Changing a nanobody against an AA1-like domain

The binder covers a patch made mostly of beta strands, where small alanine and threonine side chains lie among a histidine and several acidic residues. This surface belongs to an AA1-like domain-containing protein from Xylariales. All structures and binding changes described here come from computer prediction rather than experiment.

Target sequence: MKTFALLTCLLLGATATPVKQRQAITQAQVSGFAASTNPNGDGATIAYDFEIPGVLATHCAYEDSTSGSTLPAVPLTTRCDDPAVRWQFRQDPSIPGTEGRYRIVVVRSLPDSAAEEAGFYEWPASDFPLVEAETVYQGASDFTIDLS

Starting nanobody: EVQLLESGGGEVQPGGSLRLSCAASGFSVRLYYMSWYRQAPGKQREWVSTINHVGKTYYAESVKGRFTISRDNAKNTLYLQMSSLRAEDTAVYYCAKLRGGSRGYIGDPSNVAYWGQGTLVTVKP

Numbering runs sequentially along each chain, and residues belong to the binder unless marked as the target's. At the start, S28, L31, Y32 and Y33 in CDR1 meet the target, along with H53 and V54 in CDR2. Each variant is made from the best design so far.

Problem: What does H53V do in CDR2?

Solution: It ranks far lower. H53 hydrogen-bonds to the backbone of target G32 and rests against target A47 and H59. With valine, the model cannot place the binder reliably, perhaps because this side chain has neither the ring's reach nor its polar atoms.

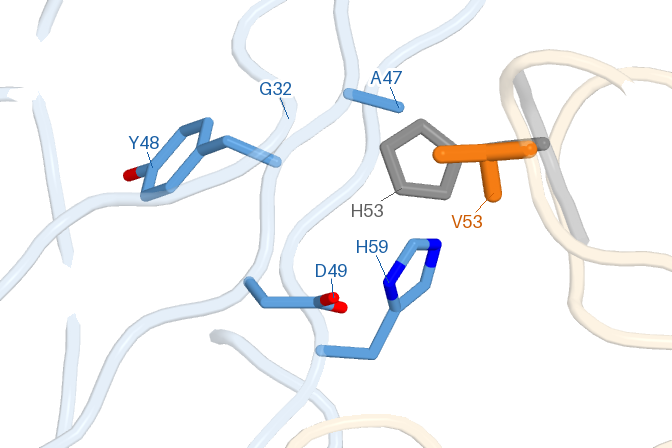
H53V is overlaid on the earlier pose near target G32, A47 and H59, with the old side chain gray, the new one orange and target residues blue. The close-ups each come from a single predicted structure, whose polar contacts are dashed; the text counts only contacts that most of the models share.

Problem: How does Y32F fare in CDR1?

Solution: The variant is predicted to bind worse. Y32 lies against target H59 and A61, whereas the phenylalanine version has an uncertain pose. Only a hydroxyl is removed, and the starting contacts do not explain its value.

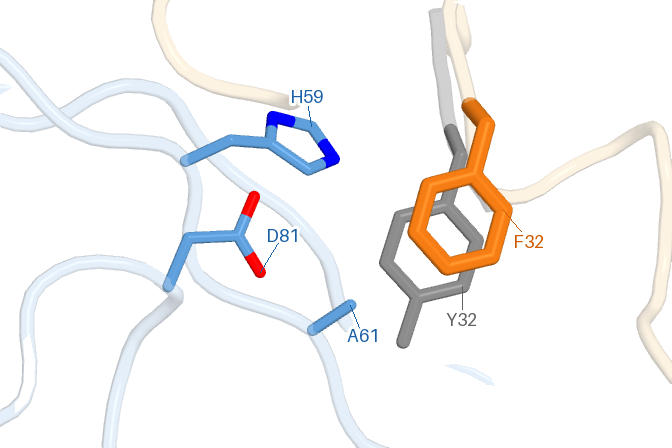
Y32F is shown with target H59, A61 and D81.

Problem: Does R30H, also in CDR1, make a difference?

Solution: The ranking is about the same, so R30 stays. Arginine only grazes target N38 and T45, and histidine grazes target T45, suggesting little is at stake in this pose.

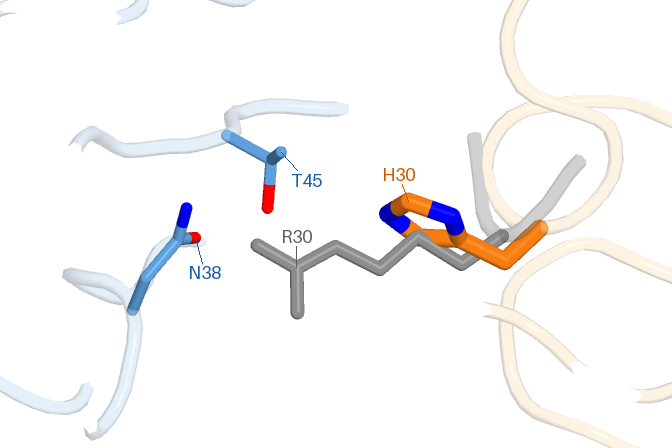
R30H appears beside target N38 and T45.

Problem: What about R30N?

Solution: It comes out roughly level and is not kept. Asparagine retains the faint contact with target T45 but not with target N38. Y33 also loses its packing against target H59, at no evident cost.

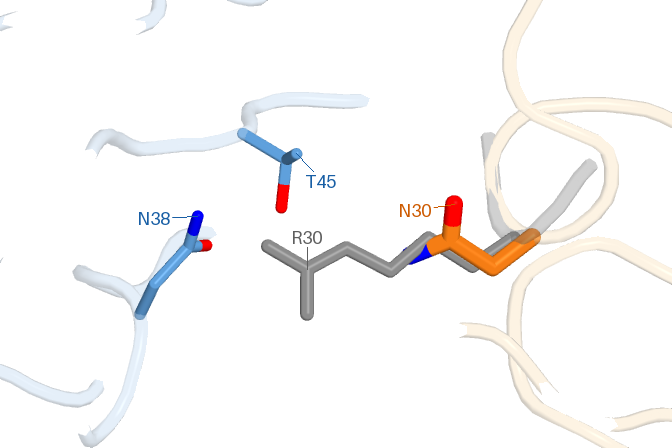
R30N is drawn with target N38 and T45.

Problem: What happens when H53I is paired with S102T in CDR3?

Solution: By the model, this variant is far less likely to bind. Its pose is unresolved. Isoleucine cannot make histidine's hydrogen bond to target G32, while S102 only skims target A57 and T58. Given the valine result, H53I is the likelier cause.

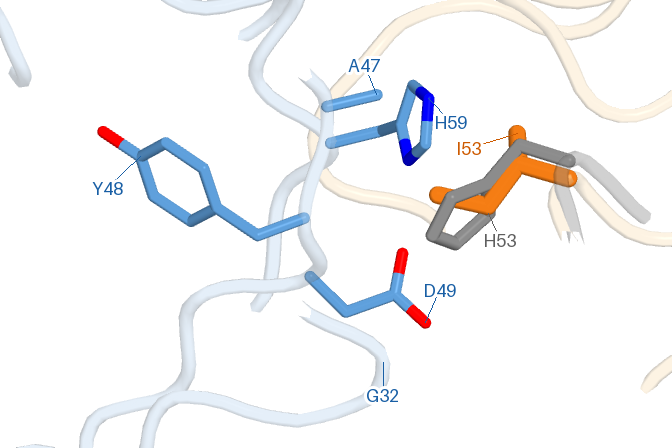
H53I is overlaid on the earlier pose near target G32, A47 and H59.

Problem: How do S28K and Y32K affect CDR1?

Solution: Together they are expected to hurt greatly. S28 hydrogen-bonds to target E63 and Y32 sits against target H59 and A61, but the lysine variant has no dependable placement. A nearby acid apparently does not make long, positive side chains suitable, though neither change is tested alone.

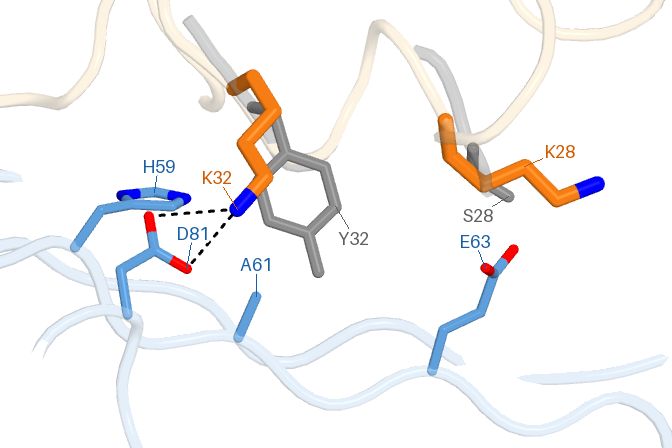
S28K and Y32K are shown with target H59, A61, E63 and D81.

Problem: What follows from L31I with Y33F?

Solution: The pair falls far behind in the prediction. L31 contacts target T45, A61 and E63, and its backbone hydrogen-bonds to target H59. Y33 hydrogen-bonds to target D49 and leans on target D49 and H59. The new pose is uncertain, and either the altered branching or the missing hydroxyl could be responsible.

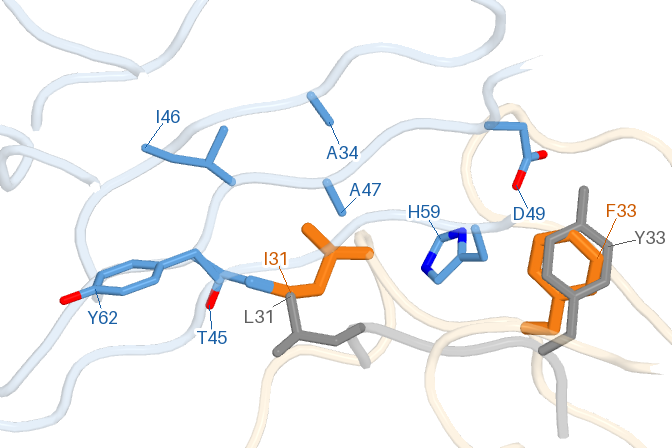
L31I and Y33F appear with target T45, A47, D49 and H59.

Problem: How do R99S and S102N fare in CDR3?

Solution: The variant ranks higher, and both changes carry forward. R99 brushes target H59 and D81, while serine brushes only the latter. Position 102 loses its faint contacts with target A57 and T58, and neighboring R103 now settles against target A57. The loop may sit more comfortably, but the credit cannot be divided between the changes.

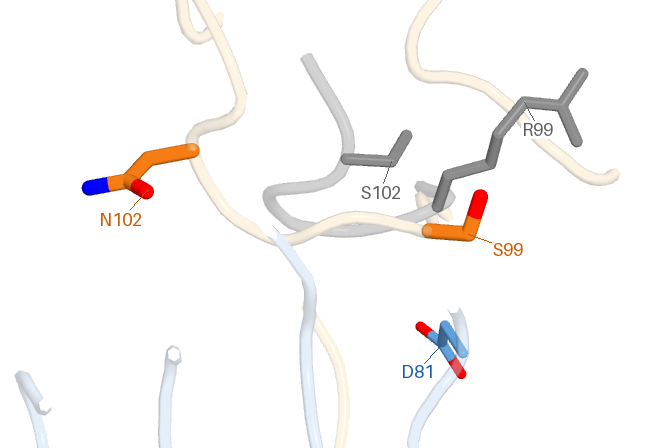
R99S and S102N are shown with target D81, with the old binder overlaid on the new pose.

Problem: What does Y33F do on its own?

Solution: Predicted binding is much worse. No trustworthy pose emerges. Phenylalanine keeps the ring but lacks the hydroxyl, which points to the hydrogen bond with target D49 as important. This loss could also account for the earlier result with L31I.

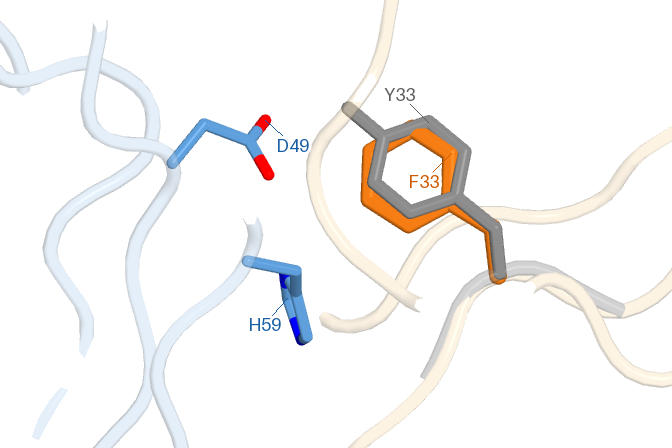
Y33F is overlaid on the earlier pose beside target D49 and H59.

Problem: What is the effect of L31A?

Solution: It comes out far ahead in the prediction and joins the best design so far. Alanine keeps the contact with target T45 and the backbone hydrogen bond to target H59, but no longer reaches target A61 or E63. Y32 now packs against target E63 and hydrogen-bonds to it, and the S28 backbone bonds to it too. Meanwhile Y32 leaves target H59, and R103 leaves target A57. The smaller side chain plausibly gives its neighbors room to engage the glutamate.

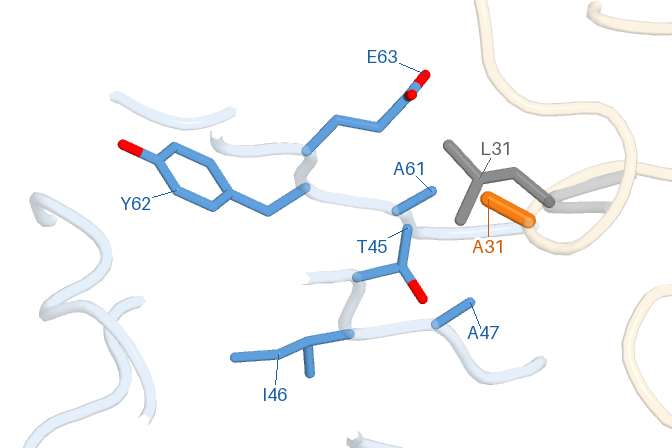
L31A is drawn with target T45, A61 and E63.

Problem: Where does H53L with R103V rank?

Solution: It ranks far lower. H53 bonds to the backbone of target G32 and fits against target A47, Y48 and H59, whereas R103 has no lasting contact. The variant cannot be placed with confidence. Replacing histidine with a purely hydrophobic side chain again seems the likely cause, although R103V may contribute.

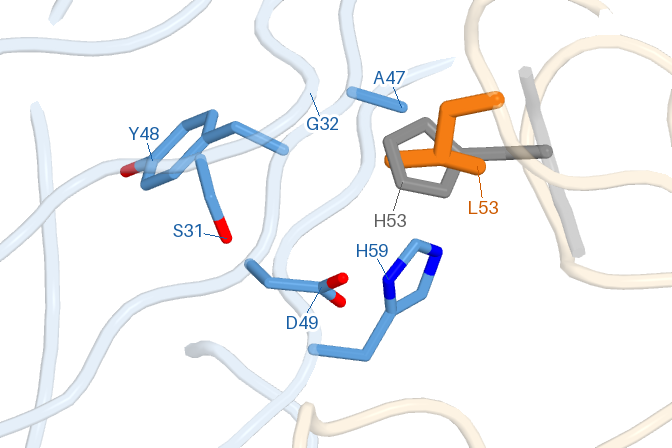
H53L appears among target G32, A47, Y48 and H59.

Problem: What do R30Q and V54L do together?

Solution: They are expected to hurt considerably. In the best design so far, R30 hydrogen-bonds to target S36 and N38 and lies against target T45. Glutamine keeps that packing but bonds to target T45 instead. Leucine, like valine, touches target G32. A31 shifts from target T45 to target E63, and Y32 regains target H59. Losing arginine's bonds may matter, but so may leucine's bulk.

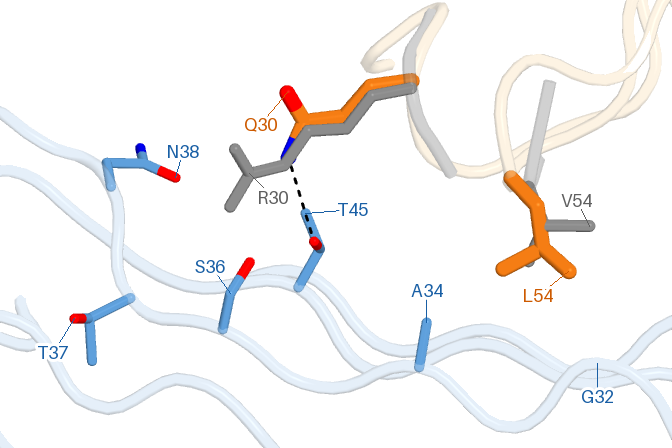
R30Q and V54L are shown with target G32, S36, N38 and T45.

Problem: How does R30A compare?

Solution: The model finds it less likely to bind. Alanine holds none of arginine's contacts with target S36, N38 and T45, and S28 loses a hydrogen bond to target E63. Replacing R30 probably costs more now because it is engaged, having only grazed the target when histidine and asparagine were tried.

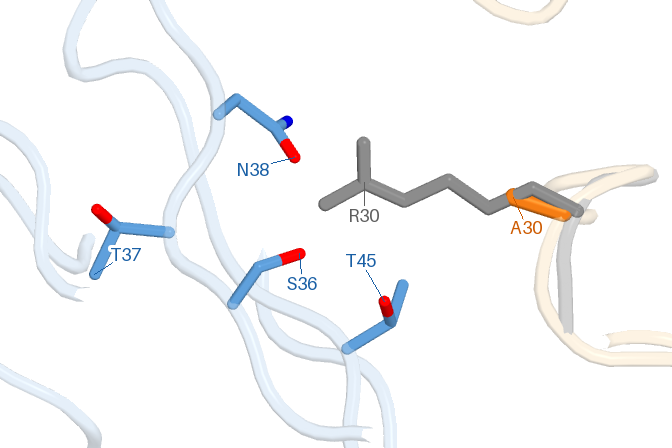
R30A is drawn beside target S36, N38 and T45.

Problem: What results from combining A31L with R103Y?

Solution: The variant is predicted to bind much worse. Unlike the arginine, Y103 engages the target, with a backbone hydrogen bond to target A57, packing against target H59 and a hydrogen bond to target D81. However, leucine again contacts target E63, and Y32 and the S28 backbone lose their hold on it. This mirrors the single change L31A, suggesting that crowding here outweighs any benefit from the new CDR3 contacts.

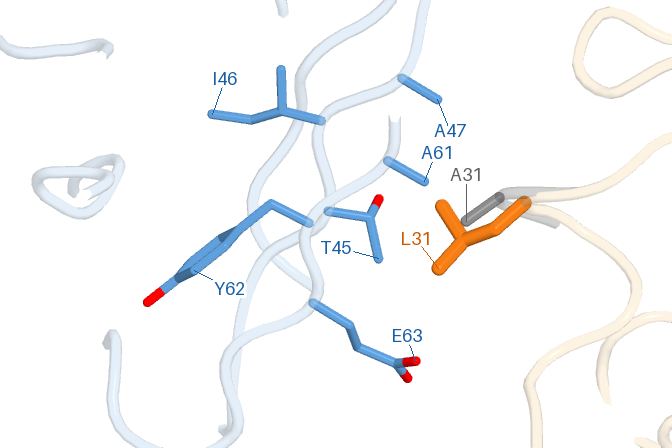
A31L appears with target T45, A61 and E63.

Problem: How do S99K and R103S fare in CDR3?

Solution: The pair comes out behind in the prediction. Position 99 still just grazes target D81, and neither residue at 103 keeps a stable contact. Y32 gains packing against target H59, and H53 against target G32. These contacts do not explain the drop.

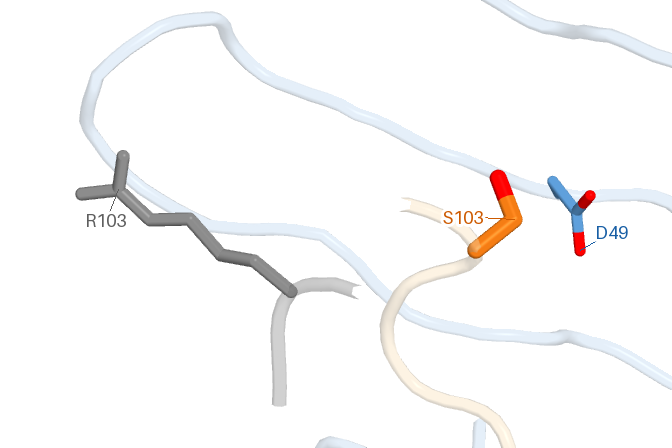
R103S is shown with target D49, with the old binder overlaid on the new pose.

The best design overall carries L31A, R99S and S102N. It ranks far above the start, and its interface is predicted with confidence.

Final nanobody: EVQLLESGGGEVQPGGSLRLSCAASGFSVRAYYMSWYRQAPGKQREWVSTINHVGKTYYAESVKGRFTISRDNAKNTLYLQMSSLRAEDTAVYYCAKLSGGNRGYIGDPSNVAYWGQGTLVTVKP

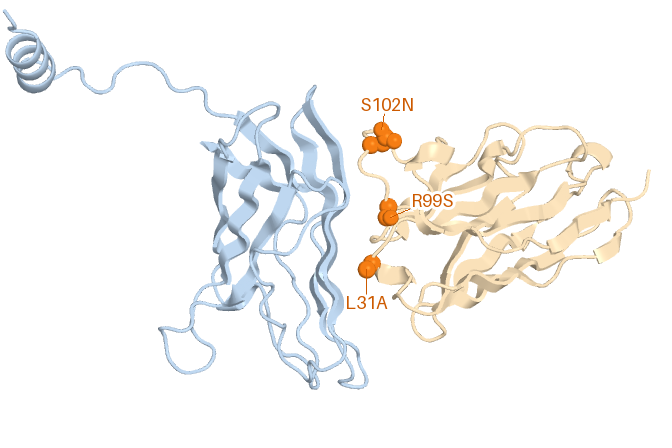
The final complex shows the target in pale blue and the binder in pale orange, with side chains that differ from the start as orange spheres.

The predictions favor an interface carried by CDR1 and CDR2. They favor histidine at 53, bonding to the backbone of target G32 with V54 alongside, and tyrosine at 33, offering its hydroxyl to target D49. A small alanine at 31 keeps the backbone bond to target H59 and appears to leave room for S28 and Y32 to bond with target E63. In that arrangement, arginine is favored at 30, where it reaches target S36 and N38. CDR3 does best with S99, N102 and R103, despite little direct contact. The things to avoid are aliphatic side chains at 53, loss of the hydroxyl at 32 or 33, leucine's bulk at 31, and paired lysines at 28 and 32.